# Reading an antibody interface, one variant at a time

The target is a stress responsive protein from Bacteroidota: MIRHIVMFKLKQEYSAEEKAKYAAEIKEKLVMLPAKIPVIKKYEVGLDVLQTDRSYDIVLIAEFEDIKALDKYTVHPDHQEAVVLIRKHRNEIAVLDYKF

The starting binder is an antibody Fv: VH: EVQLQESGPSLVKPSQTLSLTCSVTGDSKNSYYWSWIRKFPGNKLEYMGYILYSGVAVYHPSLKSRISITRDTSKNQHYLQLSSVTTEDTATYYCANDQGDYWGEGTLVTVSA VL: DIVLTQSPATLSVTPGDSVSLSCRASQSTKSYLHWYQQKSHESPRLLIKYNDELNSGIPSRFSGSGSGTDFTLSINSVETEDFGMYFCQQDSGFPFTFGGGTKLEIK

Folding the sequences together gives this model.
Amino acid sequence: MIRHIVMFKLKQEYSAEEKAKYAAEIKEKLVMLPAKIPVIKKYEVGLDVLQTDRSYDIVLIAEFEDIKALDKYTVHPDHQEAVVLIRKHRNEIAVLDYKF
Amino acid sequence: EVQLQESGPSLVKPSQTLSLTCSVTGDSKNSYYWSWIRKFPGNKLEYMGYILYSGVAVYHPSLKSRISITRDTSKNQHYLQLSSVTTEDTATYYCANDQGDYWGEGTLVTVSA
Amino acid sequence: DIVLTQSPATLSVTPGDSVSLSCRASQSTKSYLHWYQQKSHESPRLLIKYNDELNSGIPSRFSGSGSGTDFTLSINSVETEDFGMYFCQQDSGFPFTFGGGTKLEIK
């Protein structure tokens, strides 16, 4: 099994209201993906609640059977549409993929 | 800030494989993918494909049978290979980041006997 | 494939004129439409991202507008350094595509 973890920060120039709006839009787009992408085993999207200077804004935690399944997810057209939306609003991204 | 630079042969014979390197310097950790784009004589631009941070590549359907994009993360480089070239592959080849705000200088590749 | 059609193909102007360049998409790009400038012997330079966001370091005389399938790049009071090629590009759907370009030249 592969666990895929992605965190990203929204643009720093966004107001708190704008960050909340865009984070909700991104979460809505992401949570629709498991129904469209069969290789997804588990899928969780979380929004940060502490909002410190160390905090990221959004986390995705997903599970796949293997790296081939992760690759199918990564190139899937519905995932690419979500990536375009995220890329518009994010300032930073961090990624971790591990076996378990 | 990111800097990109293309390198490789400027002249390739028909039927051979075109091979180019894109070298990336600076802070590239926020790039989700890196792209290859070419500009034909006559100012037509074609998005050839891209390689994700994971090493998975996505190709323009018209090139899929003869294109390969790969990478070496230890050298911070990614590579374009285009097989079975013809004179119609003569173009200036660019690499760029995903946001499109950083491009290499471009390298002209001429396909000629 | 999303086809981007730019018009006019060539636009001749005097420095100080204000101009508009058109880009029309064969289907909606959902504002994932970007504008590039390319001068002779230079790489493309990103001017406008996501229809109307000015890229860092780009003069405010450049602006983008439009939605869906119909987009415009505006240059208020063209300066001599603005002459060159202008391309629109979409990344709303793969394959990503460019327009055929508009050449902005001195009259």
């Amino acid at each position: 099994m592969i666990r895929h973890i992605v965190m990203f920060k929204l643009k720093q120039e966004y107001s708190a209201e704008e960050k909340a709006k865009y984070a909700a839009e991104i979460k809505e787009k992401l949570v629709m993906l498991p129904a469209k992408i069969p290789v997804i085993k588990k899928y969780e999207v979380g929004l940060d609640v502490l909002q410190t200077d160390r905090s990221y804004d959004i986390v995705l935690i997903a599970e796949f059977e293997d790296i081939k399944a992760l690759d199918k997810y990564t190139v899937h057209p519905d995932h690419q549409e979500a990536v375009v939306l995220i890329r518009k609003h994010r300032n930073e991204i961090a990624v971790l993929d591990y076996k378990f | 800030e990111v800097q990109l630079q293309e390198s490789g042969p400027s002249l390739v014979k028909p039927s051979q494989t075109l091979s180019l390197t894109c070298s990336v310097t600076g802070d590239s950790k926020n790039s989700y993918y890196w792209s290859w784009i070419r500009k034909f004589p006559g100012n037509k631009l074609e998005y050839m494909g891209y390689i994700l941070y994971s090493g998975v590549a996505v190709y323009h359907p018209s090139l899929k049978s003869r294109i390969s994009i790969t990478r070496d993360t230890s050298k911070n480089q990614h590579y374009l290979q285009l097989s079975s070239v013809t004179t119609e592959d003569t173009a200036t080849y660019y690499c760029a980041n995903d946001q499109g705000d950083y491009w290499g200088e471009g390298t002209l590749v001429t396909v000629s006997a | 494939d999303i086809v981007l059609t730019q018009s006019p193909a060539t636009l001749s102007v005097t420095p100080g004129d204000s101009v508009s360049l058109s880009c029309r998409a064969s289907q909606s790009t959902k504002s994932y439409l970007h504008w590039y400038q390319q001068k002779s012997h230079e790489s493309p330079r990103l001017l406008i991202k996501y229809n109307d966001e000015l890229n860092s370091g780009i003069p405010s005389r450049f602006s983008g507008s439009g939605s869906g399938t119909d987009f415009t790049l505006s240059i208020n009071s063209v300066e001599t350094e603005d002459f060159g090629m202008y391309f629109c590009q979409q990344d709303s759907g793969f394959p990503f595509t460019f327009g055929g370009g508009t050449k902005l030249e001195i009259k």

The site spans a helical stretch of the target, from Asp71 to Lys88, and a strand carrying Ile93 and Val95. The heavy chain's second loop, CDR-H2, lies against Thr74 and Val75, while both chains reach Arg87.

Binder residues are labelled heavy or light, and all others belong to the target. Numbering runs sequentially along each chain, without an antibody scheme. Every structure and binding outcome here is computed rather than measured.

## Variant 1

Would swapping heavy valine 56 to alanine and light aspartate 91 to glutamate strengthen the binder's grip?

Result: Yes, predicted binding strengthens, and both swaps are kept. In CDR-H2, heavy Ala56 still touches Asp71 but lets go of Val75. In CDR-L3, the longer light Glu91 keeps the salt bridge to Arg87 and also reaches Val84. Because the swaps come together, neither can take the credit alone.

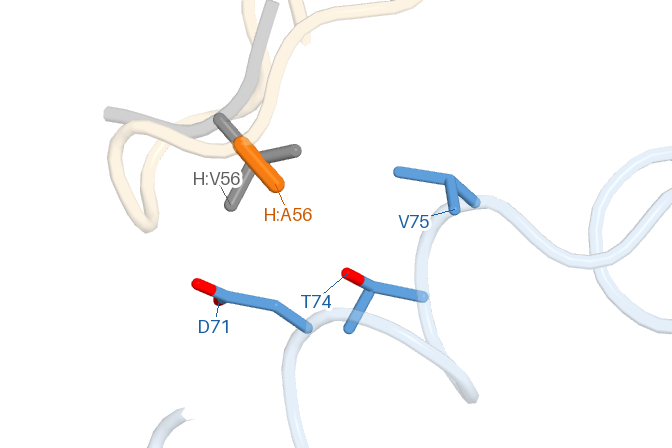
Heavy valine 56 to alanine beside Asp71, Thr74 and Val75, with the old side chain gray, the new one orange and target residues blue. Dashes in these pictures mark polar contacts in a single prediction; the discussion ignores those that don't recur across predictions.

## Variant 2

How does swapping heavy lysine 29 to arginine affect affinity?

Result: Predicted affinity increases, and the swap carries forward. Both positively charged side chains only graze Ile93 from CDR-H1, so the contacts do not explain the gain.

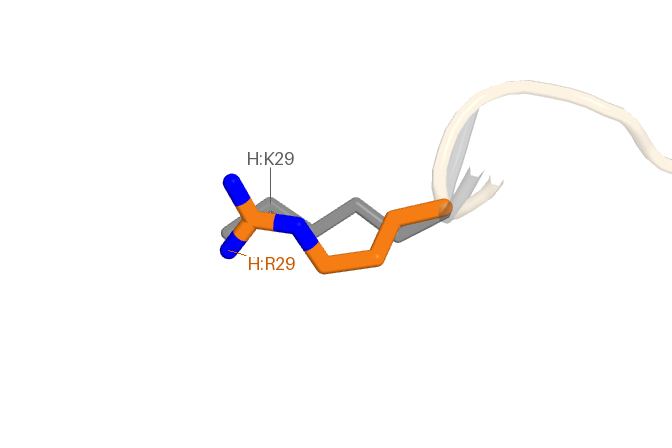
Heavy lysine 29 to arginine, with no target residue near enough to draw.

## Variant 3

Would swapping light glutamate 91 to tryptophan outcompete the best design so far?

Result: No, it is predicted to lose, so glutamate stays. Tryptophan rests against Arg87 but gives up the salt bridge and the Val84 contact. Its bulky rings may fit poorly here.

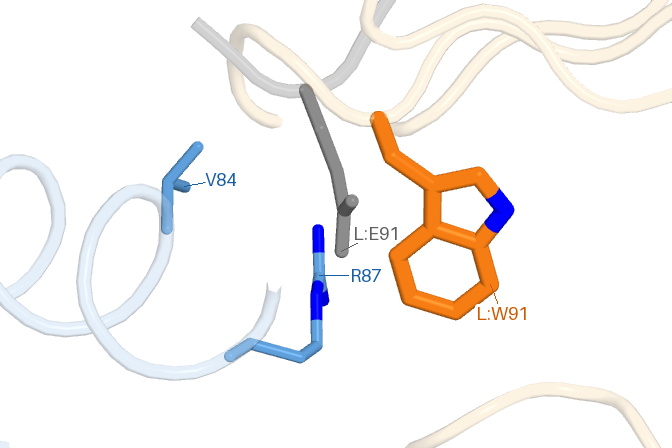
Light glutamate 91 to tryptophan, beside Val84 and Arg87.

## Variant 4

Is heavy leucine 52 to phenylalanine worth pursuing?

Result: Yes, it is predicted to bind far better and is kept. Leucine touches Thr74, whereas phenylalanine covers both Thr74 and Val75. Nearby, heavy Ala56 gains Thr74, although heavy Tyr32 loses His79. The broad ring probably buries more of this helix's nonpolar surface.

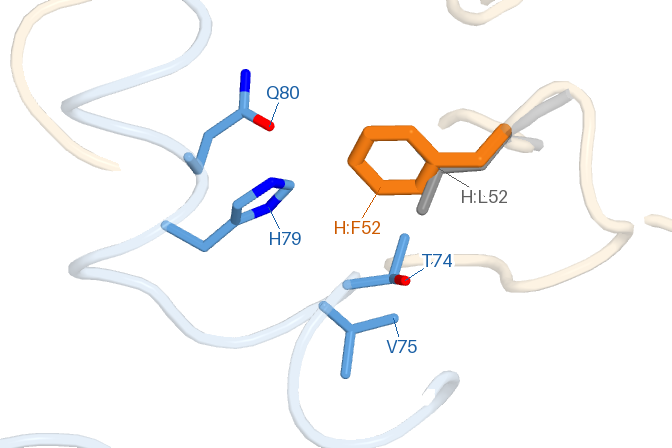
Heavy leucine 52 to phenylalanine, beside Thr74, Val75, His79 and Gln80.

## Variant 5

Does swapping light tyrosine 32 to leucine cost affinity?

Result: No, predicted affinity is preserved. Either side chain rests on Val84 from CDR-L1, suggesting that this nonpolar contact needs no aromatic ring. With no gain, tyrosine stays.

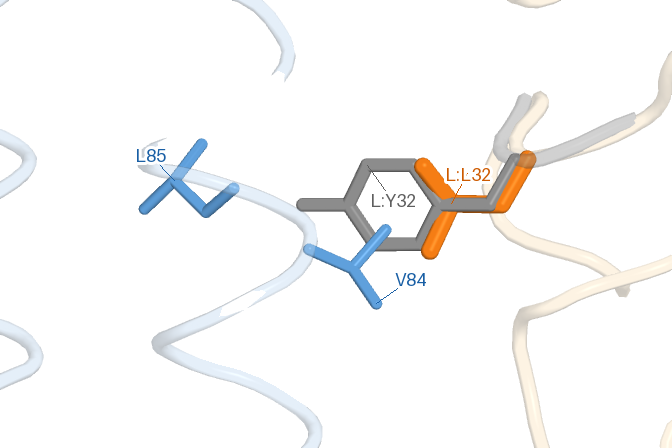
Light tyrosine 32 to leucine, beside Val84 and Leu85.

## Variant 6

Would swapping heavy tyrosine 33 to valine tighten the grip?

Result: No, modelled binding stays roughly level, and tyrosine remains. Valine cannot make this CDR-H1 position's hydrogen bond to Arg87. Other polar links also disappear, including the salt bridge from light Lys30 to Glu81, so these bonds may contribute little overall.

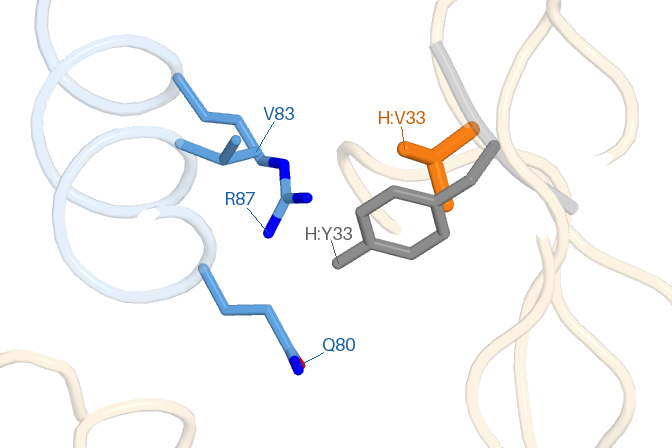
Heavy tyrosine 33 to valine, beside Gln80, Val83 and Arg87.

## Variant 7

What does swapping heavy asparagine 30 to serine do to affinity?

Result: No discernible effect is predicted, so asparagine stays. From CDR-H1 it hydrogen-bonds to Arg90 through its own backbone, and also to the backbones of Asn91 and Ile93. Serine merely brushes Arg90. Water may satisfy the freed groups about as well.

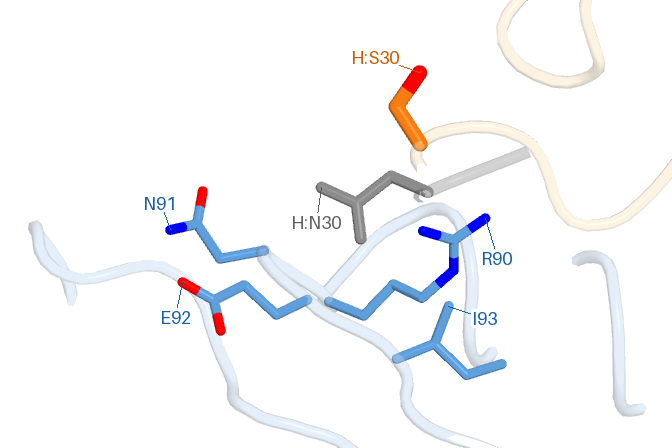
Heavy asparagine 30 to serine, beside Arg90, Asn91, Glu92 and Ile93.

## Variant 8

Would swapping light glutamate 91 to arginine beat the best design so far?

Result: Plausibly not; they are evenly matched in prediction, and glutamate stays. Reversing the charge removes this position's salt bridge to Arg87 and most of its contact with Val84. Heavy Asp98 now forms a salt bridge with Arg87, which may compensate.

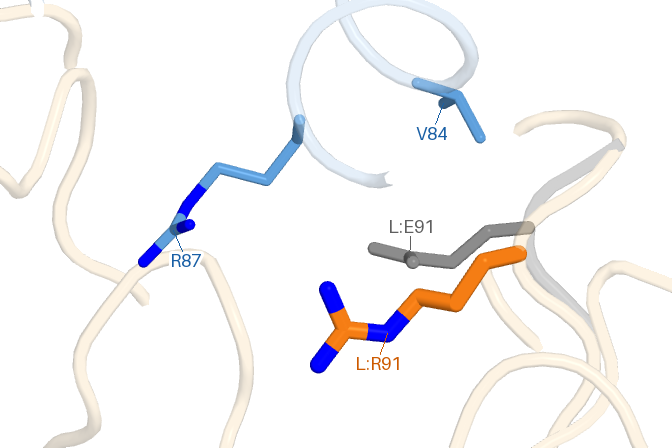
Light glutamate 91 to arginine, beside Val84 and Arg87.

## Variant 9

Is returning heavy alanine 56 to valine worthwhile?

Result: Not for predicted binding, which is essentially unchanged, so alanine stays. Valine keeps Asp71 and Thr74 and adds Val75 without evident benefit. With heavy Phe52 present, either small side chain seems to fit.

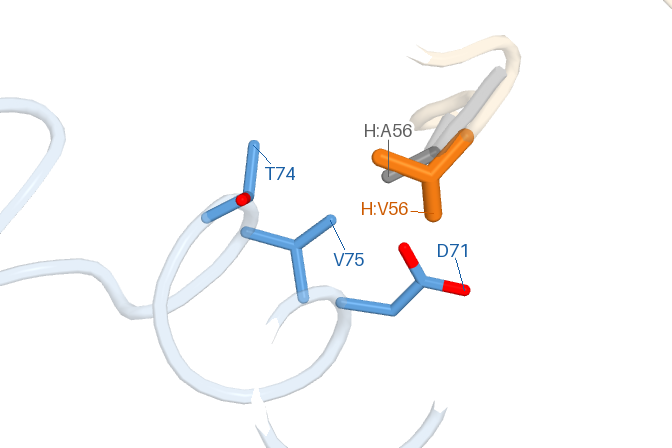
Heavy alanine 56 to valine, beside Asp71, Thr74 and Val75.

## Variant 10

Does swapping heavy phenylalanine 52 to histidine, together with light phenylalanine 96 to threonine, lose affinity?

Result: Yes, predicted affinity falls, and neither swap is kept. Heavy His52 holds Thr74 but loses Val75, while light Thr96 in CDR-L3 gives up a glancing contact with Gln80. A smaller, more polar ring plausibly suits Val75 less well, but the two effects cannot be separated.

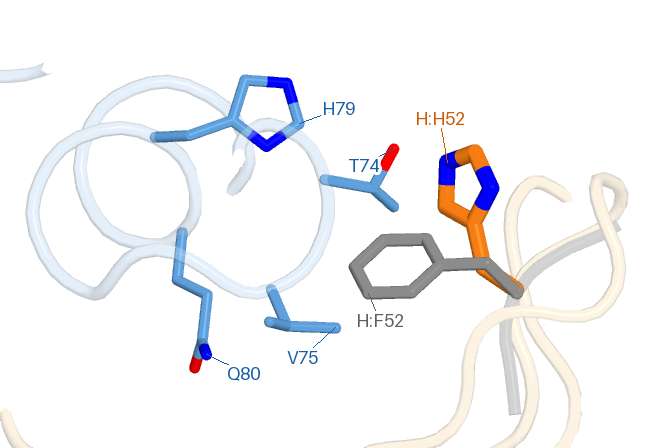
Heavy phenylalanine 52 to histidine, beside Thr74, Val75, His79 and Gln80.

## Variant 11

Would swapping heavy asparagine 30 to tyrosine strengthen the hold?

Result: No, computed binding stays about where it is, and asparagine remains. Tyrosine retains the bond to Arg90 and trades those to the target's backbone for a hydrogen bond to Glu92 and contact with Glu92 and Ile93. The exchange appears even.

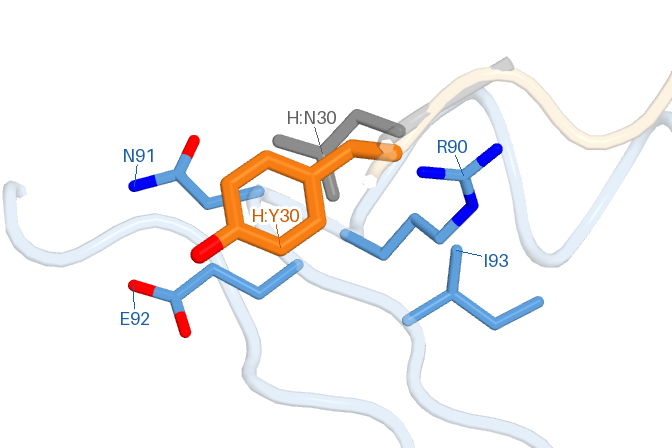
Heavy asparagine 30 to tyrosine, beside Arg90, Asn91, Glu92 and Ile93.

## Variant 12

How does affinity respond to swapping heavy alanine 56 to leucine?

Result: Predicted affinity drops sharply, so alanine stays. Leucine touches Asp71, Thr74 and Val75, just as the tolerated valine does, so its partners alone do not explain the drop. Its greater length may crowd the loop against the helix.

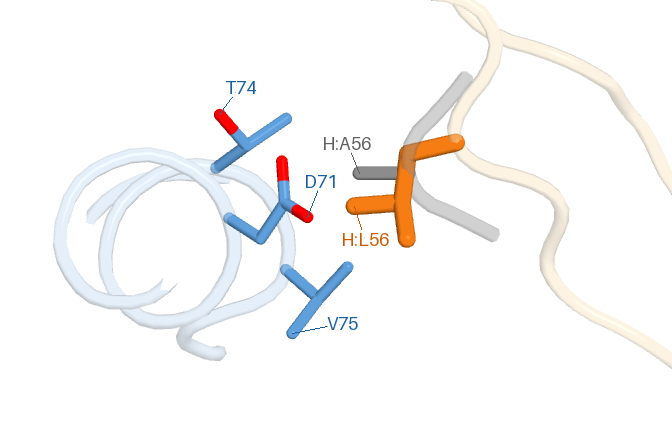
Heavy alanine 56 to leucine, beside Asp71, Thr74 and Val75.

## Variant 13

Would returning light glutamate 91 to aspartate outcompete the best design so far?

Result: Plausibly not; the predictions are about level, and glutamate stays. The shorter acid keeps the Arg87 salt bridge but loses Val84. Each swap from variant 1 is thus individually reversible in this setting, leaving the source of that gain unresolved.

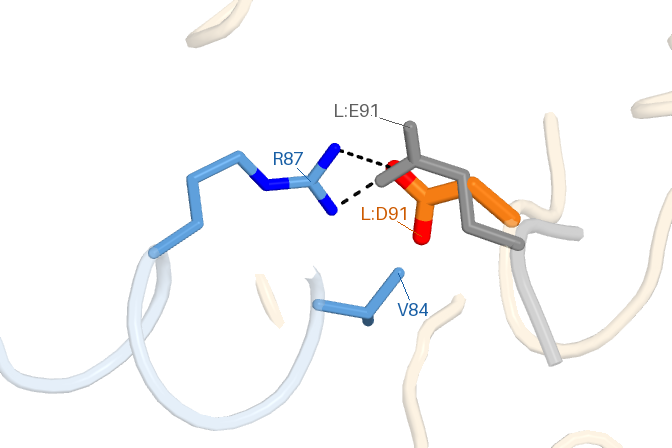
Light glutamate 91 to aspartate, beside Val84 and Arg87.

## Variant 14

Is heavy tyrosine 50 to asparagine worth taking further?

Result: Not for binding, which is predicted to be about the same, so tyrosine stays. In CDR-H2 it lies against Gln80 and hydrogen-bonds to it. Asparagine scarcely reaches that residue, suggesting that the contact is dispensable.

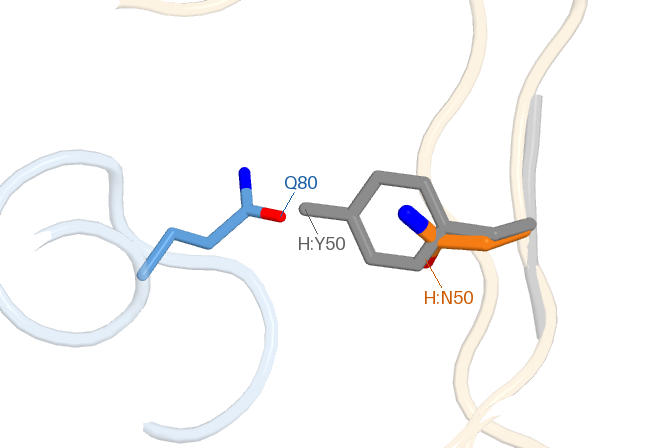
Heavy tyrosine 50 to asparagine, beside Gln80.

## Variant 15

Does swapping heavy tyrosine 50 to aspartate sacrifice affinity?

Result: No, predicted affinity holds, though the swap is not adopted. Aspartate loses Gln80 and finds no lasting partner on the target. Elsewhere, heavy Tyr32 gains His79 and heavy Tyr33 gains Val83, possibly offsetting any cost.

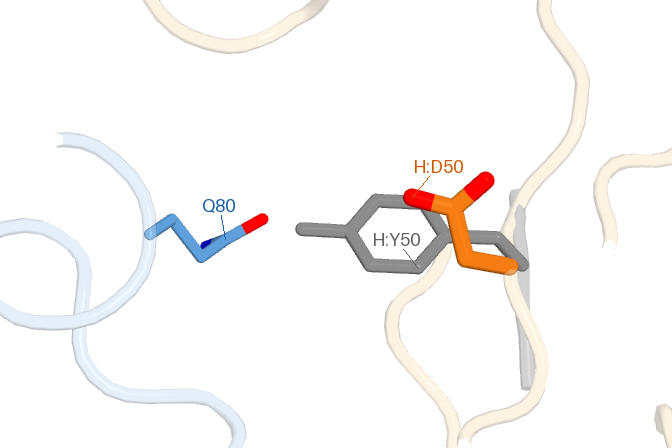
Heavy tyrosine 50 to aspartate, beside Gln80.

## Variant 16

Would swapping heavy tyrosine 50 to histidine improve the grip?

Result: No, modelled binding is roughly unchanged, and tyrosine stays. Histidine preserves the hydrogen bond to Gln80 without tyrosine's close packing. Since variants lacking that bond fare similarly, it probably matters little.

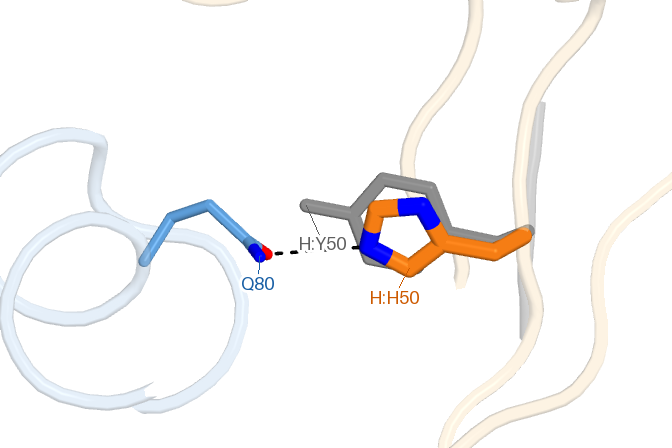
Heavy tyrosine 50 to histidine, beside Gln80.

## What this target wants from a binder

The best design overall is variant 4: VH: EVQLQESGPSLVKPSQTLSLTCSVTGDSRNSYYWSWIRKFPGNKLEYMGYIFYSGAAVYHPSLKSRISITRDTSKNQHYLQLSSVTTEDTATYYCANDQGDYWGEGTLVTVSA VL: DIVLTQSPATLSVTPGDSVSLSCRASQSTKSYLHWYQQKSHESPRLLIKYNDELNSGIPSRFSGSGSGTDFTLSINSVETEDFGMYFCQQESGFPFTFGGGTKLEIK

It carries heavy Arg29, heavy Phe52, heavy Ala56 and light Glu91. It is predicted to bind far better than the starting design, and its interface is modelled with confidence.

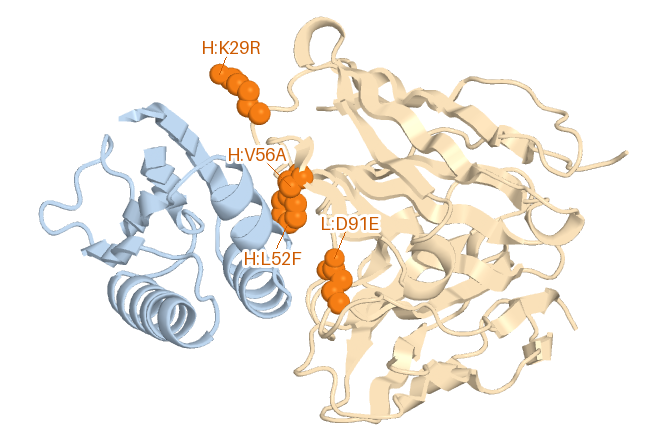
The final complex, with the target pale blue, the binder pale orange and side chains that differ from the start as orange spheres.

The predictions most clearly favor a close fit between CDR-H2 and the helix bearing Asp71, Thr74 and Val75. That means a nonpolar aromatic ring at heavy position 52 and a small side chain, alanine or valine, at heavy 56. They also favor arginine over lysine at heavy 29, for reasons the contacts leave open.

Light Glu91 and heavy Asp98 sit against Arg87, but an acid at light 91 appears optional, perhaps because heavy Asp98 can take over the salt bridge. Heavy positions 30, 33 and 50 and light position 32 tolerate every replacement tried, even when hydrogen bonds vanish.

The predictions argue against leucine at heavy 56, tryptophan at light 91, and the pairing of heavy His52 with light Thr96. Added bulk is favored at heavy 52, where it extends cover from Thr74 to Val75.